# A nanobody against an ATP-binding cassette domain-containing protein

An arginine at the amino-terminal end of the target, an ATP-binding cassette domain-containing protein, was the most distinctive residue of this site. In the starting model, the nanobody surrounded it with salt bridges, backbone hydrogen bonds and packing contacts. Beside it lay strands and loops bearing both nonpolar and charged side chains.

Target sequence: MRDFAILTDNVTKRFEDVVAVDHVSLYVEKGELFGLLGPNGAGKTTTINILSGLLKPTSGYAIVGGYNVQKENAKVREVIGVCPQETAIYPYLTGAENIELFGNLYALDKNTLSKRKDMLLERMELTQDAKRRVEKYSGGMKRRLSLILALIHDPQIVFLDEPTIGMDPQSRRAVWDFMRELKNEGKTIFLTTHYMEEAEELCDRVGIIDHGKIIALDTPGELISKNKVKNLEEVFIKFTGRKIREEL

Starting nanobody (VHH, 121 residues): QVQLVESGGGLVQPGGSLRLSCAASGFGDTLALMNWVRQPPGKGLEWVSDIEAYSDDPQYVDSVEGRFTIIRDNDKKMVYLQMTSLKTEDTAVYYCARDVYSRGKREFLHEGQGTQVTVSS

Every structure and binding outcome described here was predicted by computation, not measured. Numbering is sequential along each chain and follows no antibody scheme. Each mutant was made from, and compared with, the best design so far, called the baseline.

## 1. R106D

The substitution R106D was predicted to diminish binding and was not kept. Binder Arg106 had rested against target Met1 and Phe4 and hydrogen-bonded to the backbone of target Arg2. Aspartate made no lasting contact, probably because it lacks arginine's reach and hydrogen-bond donors. Binder Leu33 also parted from target Tyr27.

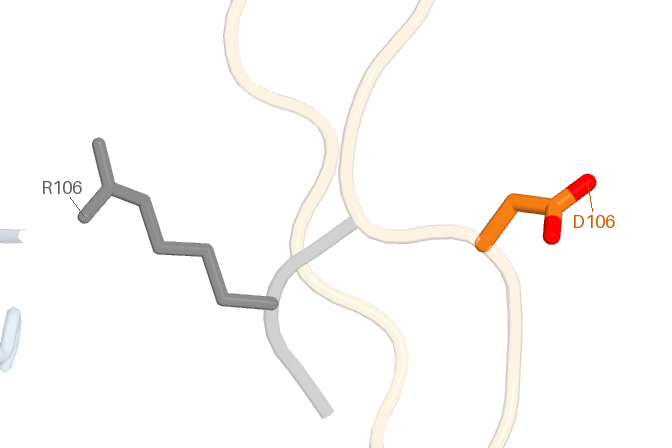
R106D, with the old binder laid onto the new pose, the old side chain gray and the new one orange; target residues, blue in close-ups, are too distant to appear here. Dashes in these pictures mark polar contacts in a single prediction; the text follows the consensus of the predictions, so the two can differ.

## 2. E52D

E52D was predicted to boost binding, and this mutant became the baseline. Like the glutamate, binder Asp52 lay against target Tyr27 and hydrogen-bonded to it, but it lacked the salt bridge to target Arg205. The contacts alone did not explain the gain.

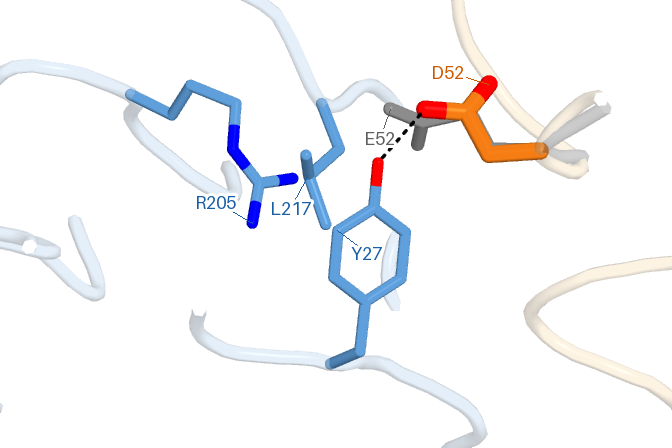
E52D with target Tyr27, Arg205 and Leu217.

## 3. Y54K

Y54K was predicted to diminish binding sharply, so the baseline stood. Binder Tyr54 had covered target Ile214 and Leu217 while hydrogen-bonding to the backbone of target Ser25. Lysine only grazed target Leu217 and Asp218. A flexible, charged chain was probably a poor replacement for a broad ring on this nonpolar patch.

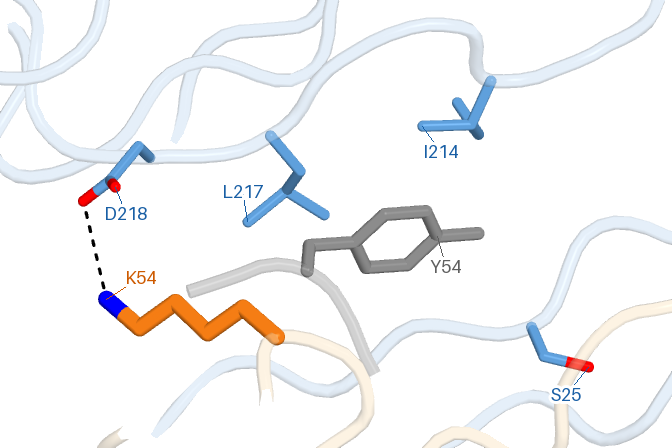
Y54K with target Ser25, Ile214, Leu217 and Asp218.

## 4. D99F

Introducing D99F was predicted to diminish binding, and the mutant was set aside. Binder Asp99 had only brushed target Phe4, Leu7 and Tyr61, whereas phenylalanine packed against target Met1 and Phe4. Binder Gly28 also gained a backbone hydrogen bond to target Asn10, and binder Asp29 a salt bridge to target Lys213. These additions left the poorer result unexplained.

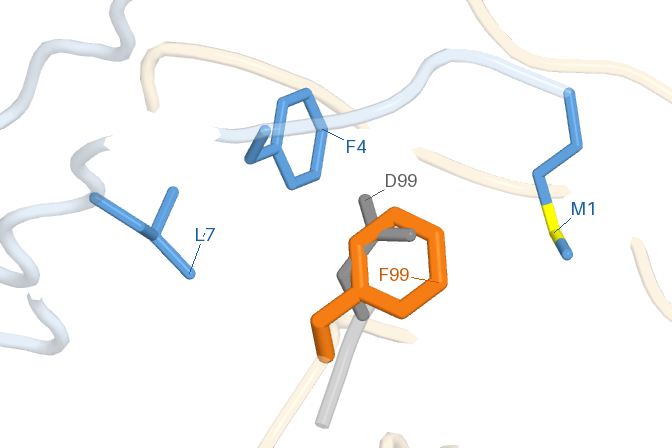
D99F with target Met1, Phe4 and Leu7.

## 5. D57E and G104H

Together, D57E and G104H were predicted to boost binding, and both entered the baseline. Binder Glu57 kept the backbone hydrogen bond to target Arg2 but lost the aspartate's salt bridge. Where binder Gly104 had scarcely reached target Gly66 and Tyr67, histidine hydrogen-bonded to the backbone of the first and leaned on the second.

Elsewhere, binder Asp52 formed a salt bridge with target Arg205, and binder Ser55 a backbone hydrogen bond with target Lys226. Histidine's polar ring plausibly suited the target loop, but neither substitution was tested alone, so neither could take the credit.

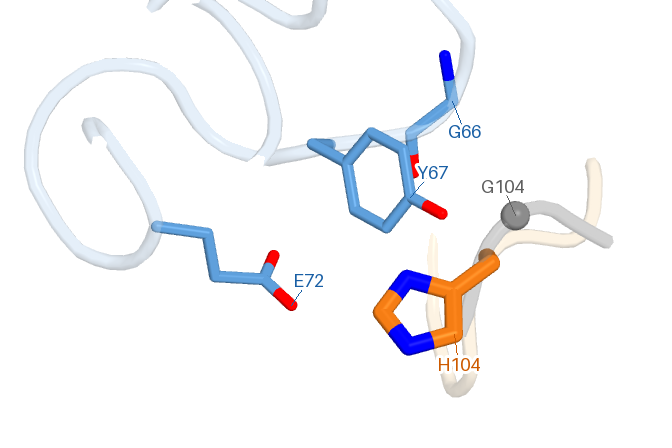
G104H with target Gly66, Tyr67 and Glu72.

## 6. E57W

E57W was predicted to diminish binding greatly and was dropped. Binder Glu57 had made a backbone hydrogen bond to target Arg2; with tryptophan, the nanobody could not be placed reliably on the target. Since aspartate and glutamate had both been accommodated, the ring's bulk or the missing negative charge may have been responsible.

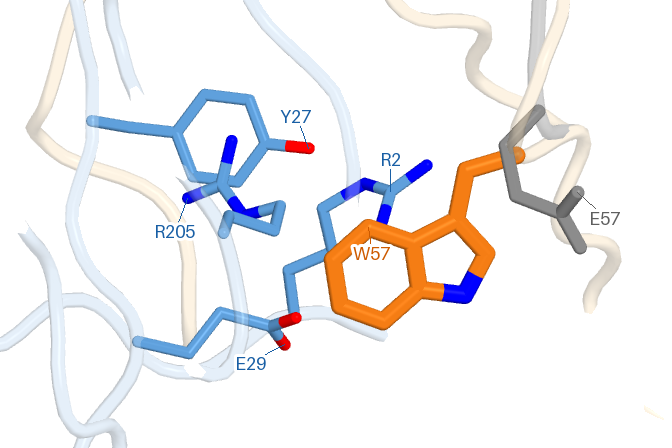
E57W laid onto the baseline's pose, with target Arg2, Tyr27, Glu29 and Arg205.

## 7. G28T and H104I

The pair G28T and H104I was predicted to diminish binding severely, and neither was retained. Binder Gly28 had only skimmed target Asn10 and His23, while binder His104 had engaged target Gly66 and Tyr67. The mutant gave no trustworthy complex. An isoleucine side chain cannot hydrogen-bond, and threonine restricts a backbone more than glycine does, so either change could have contributed.

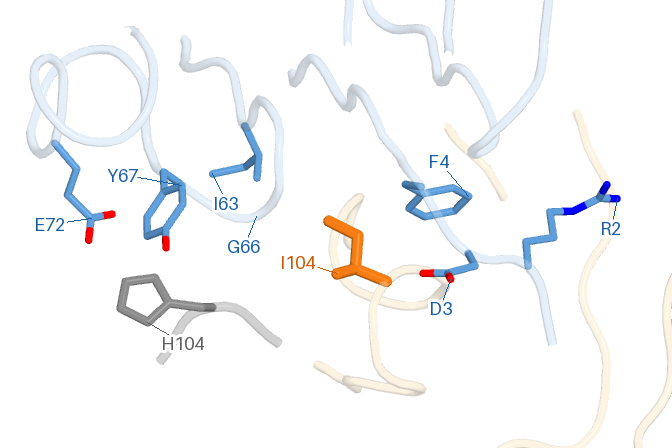
H104I laid onto the baseline's pose, with target residues including Phe4, Ile63, Gly66 and Tyr67.

## 8. D99F

Repeated on the newer baseline, D99F was again predicted to diminish binding and was discarded. Binder Asp99 by now rested on target Phe4. Phenylalanine kept that contact and added target Leu7, while binder Asp50 stopped packing against target Arg2. In neither background did extra nonpolar contact at this position bring a better prediction.

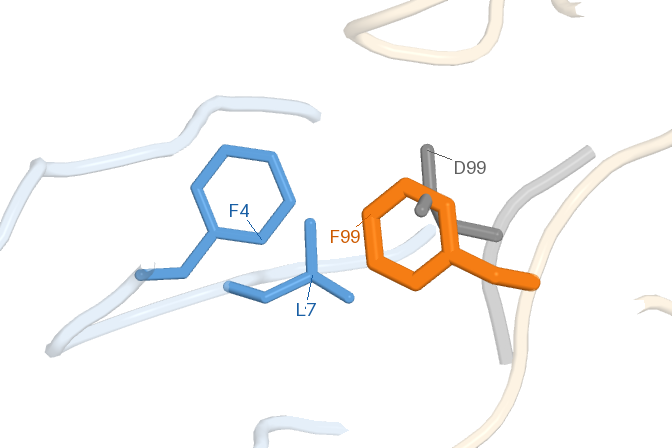
D99F with target Phe4 and Leu7.

## 9. L31V

L31V was predicted to diminish binding greatly, and leucine stayed. Binder Leu31 had made only glancing contact with target Ser25, and valine made none that persisted. However, the nanobody shifted on the target, and binder Ser55 lost its backbone hydrogen bond to target Lys226. The leucine may therefore have served mainly to shape its own loop.

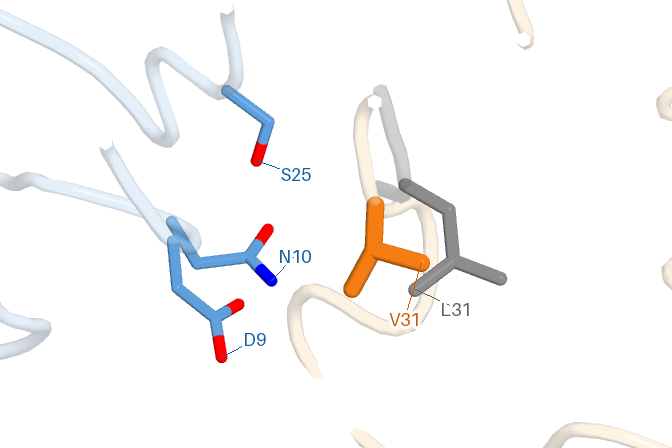
L31V with target Asp9, Asn10 and Ser25.

## 10. T30L

The substitution T30L was predicted to diminish binding steeply and was not adopted. Binder Thr30 had formed backbone hydrogen bonds with target Asn10 and Ser25, whereas the mutant's placement was uncertain. Such bonds require a close approach, which the larger, nonpolar leucine may have obstructed.

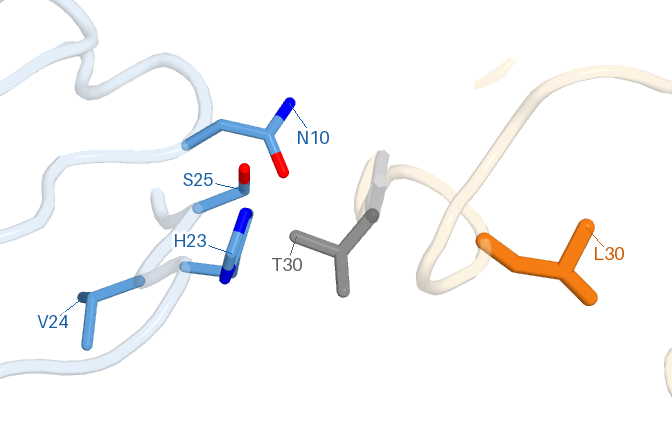
T30L laid onto the baseline's pose, with target Asn10, His23, Val24 and Ser25.

## 11. Y54T

Y54T was predicted to diminish binding sharply, leaving the baseline unchanged. No dependable arrangement of the complex emerged. Threonine has a hydroxyl but was probably too short to reach the backbone of target Ser25 and cover target Ile214 and Leu217, as binder Tyr54 had done. Together with Y54K, this pointed to a need for the long aromatic side chain.

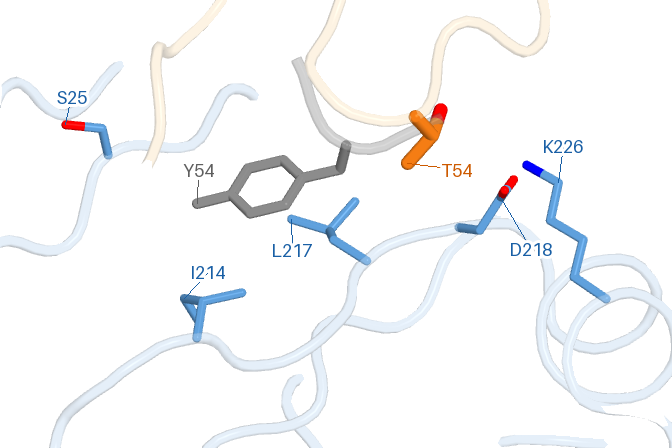
Y54T laid onto the baseline's pose, with target Ser25, Ile214, Leu217, Asp218 and Lys226.

## 12. R98K

Introducing R98K was predicted to boost binding, and the substitution was carried forward. Binder Arg98 and its replacement, Lys98, each formed a salt bridge with target Asp9. Lysine's smaller charged group may have fitted more easily, although the contacts showed no difference that accounted for the gain.

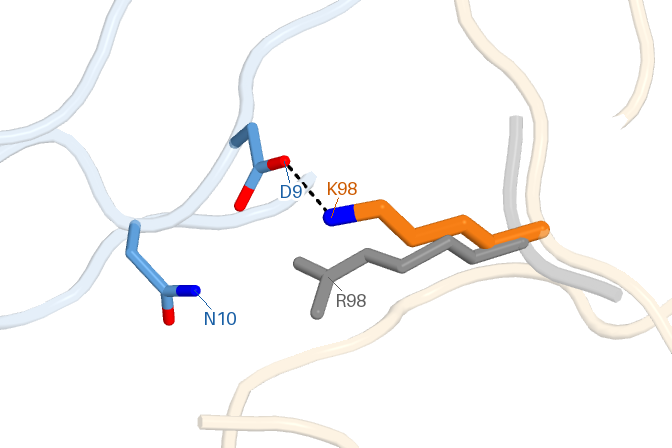
R98K with target Asp9 and Asn10.

## 13. L33F

L33F was predicted to diminish binding severely and was rejected. Binder Leu33 had nestled among target Arg2, Phe4 and Tyr27, but phenylalanine lay against target Leu7 and Asp9 instead. Binder Thr30 and Ser55 lost their backbone hydrogen bonds to target Asn10 and Lys226, respectively, and binder Ala32 left target Leu26. The ring was apparently too large for the leucine's niche.

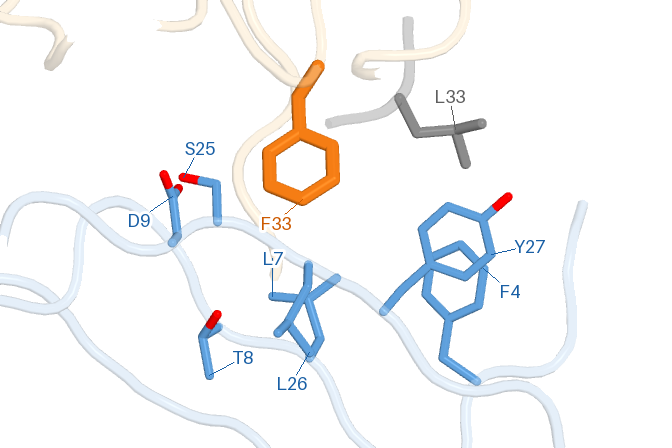
L33F with target residues including Phe4, Leu7, Asp9, Leu26 and Tyr27.

## 14. K98E

The charge reversal K98E was predicted to diminish binding greatly, so lysine remained. Binder Lys98 had paired with target Asp9, and the glutamate mutant could not be positioned with confidence. Repulsion between carboxylates was a likely cause, consistent with both arginine and lysine having formed the salt bridge.

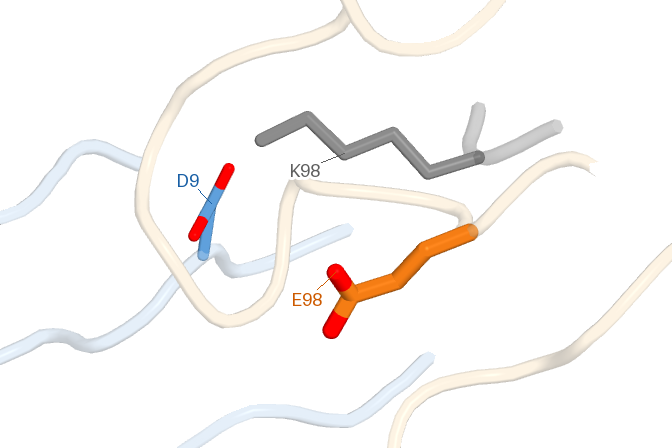
K98E laid onto the baseline's pose, with target Asp9.

## 15. D52M and Q59K

In combination, D52M and Q59K were predicted to diminish binding steeply, and both were dropped. Binder Asp52 had packed and hydrogen-bonded with target Tyr27, and binder Gln59 had lain against target Arg2. The mutant yielded no reliable complex. Methionine may have forfeited the hydrogen bond, or lysine may have repelled the arginine; the effects could not be separated.

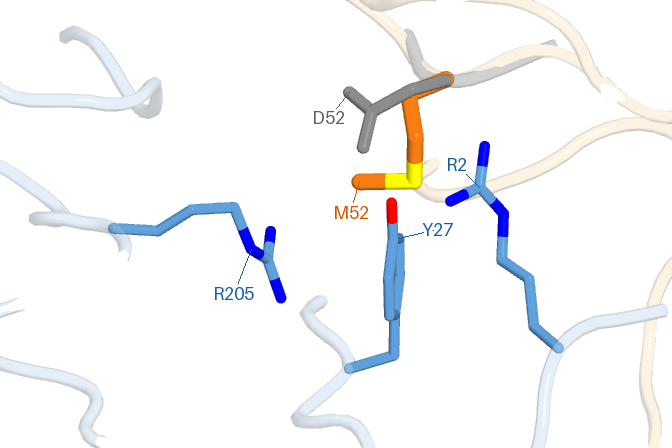
D52M laid onto the baseline's pose, with target Arg2, Tyr27 and Arg205.

## 16. S55G

S55G was predicted to diminish binding sharply and was not kept. Binder Ser55 had touched target Asp218 and made a backbone hydrogen bond to target Lys226, but glycine held no stable contact. Binder Gln59 gained a hydrogen bond to the backbone of target Arg2, yet binder Asp99 left target Phe4, and binder Glu57 approached the like charge of target Asp218. Glycine's flexibility may have let the loop settle less favorably.

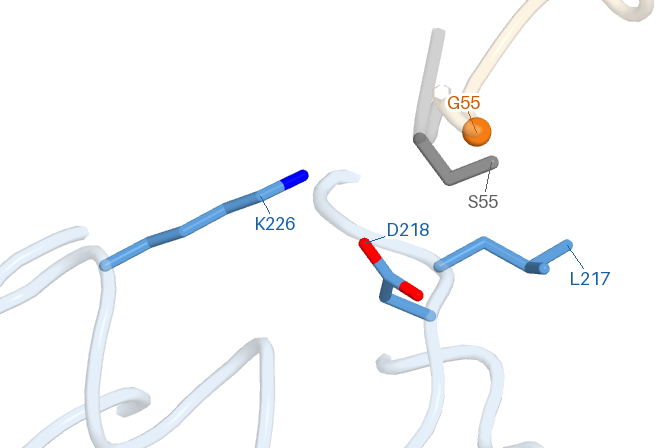
S55G with target Leu217, Asp218 and Lys226.

## The resulting design and what the target favored

Mutant 12, carrying E52D, D57E, R98K and G104H, ranked best overall. Its interface was modelled with confidence, and it was predicted to bind far better than the starting nanobody.

Final sequence: QVQLVESGGGLVQPGGSLRLSCAASGFGDTLALMNWVRQPPGKGLEWVSDIDAYSDEPQYVDSVEGRFTIIRDNDKKMVYLQMTSLKTEDTAVYYCAKDVYSRHKREFLHEGQGTQVTVSS

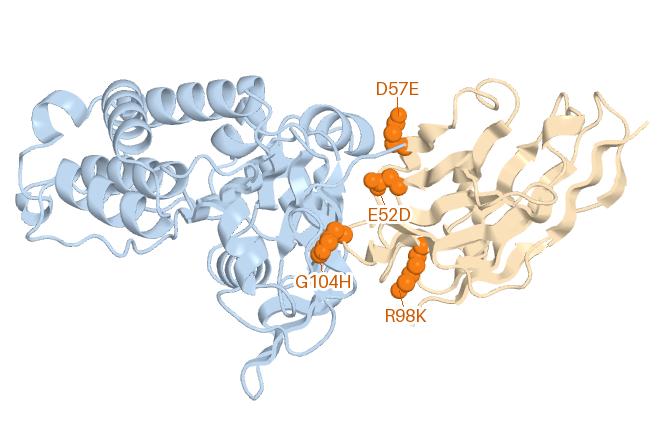
The whole final complex, with the target pale blue, the binder pale orange and the side chains that differ from the start as orange spheres.

Around target Arg2 and Tyr27, the predictions favored a binder with acidic Asp50, Asp52 and Glu57, neutral Gln59 and a medium-sized nonpolar Leu33. Target Met1 was covered by binder Trp47, Phe108 and the long side chain of Arg106. Farther along, the models favored a positive charge at binder position 98 facing target Asp9, with lysine ahead of arginine.

Rings served the outlying patches: binder Tyr54 on target Ile214 and Leu217, binder Tyr101 on target Leu7 and Ile63, and binder His104 at target Gly66 and Tyr67. Small polar binder residues, Thr30 and Ser55, were favored where backbone hydrogen bonds formed. Binder Trp47, Asp50, Tyr101 and Phe108 were never varied, and positions 59 and 104 changed only alongside others, so their requirements remained less certain.

The predictions argued against acids at binder positions 98 and 106, against added nonpolar bulk at 30, 33, 57 and 99, and against giving up the ring of Tyr54 or trimming Leu31 or Ser55. They favored a close match of size and charge at each position over simply adding contact.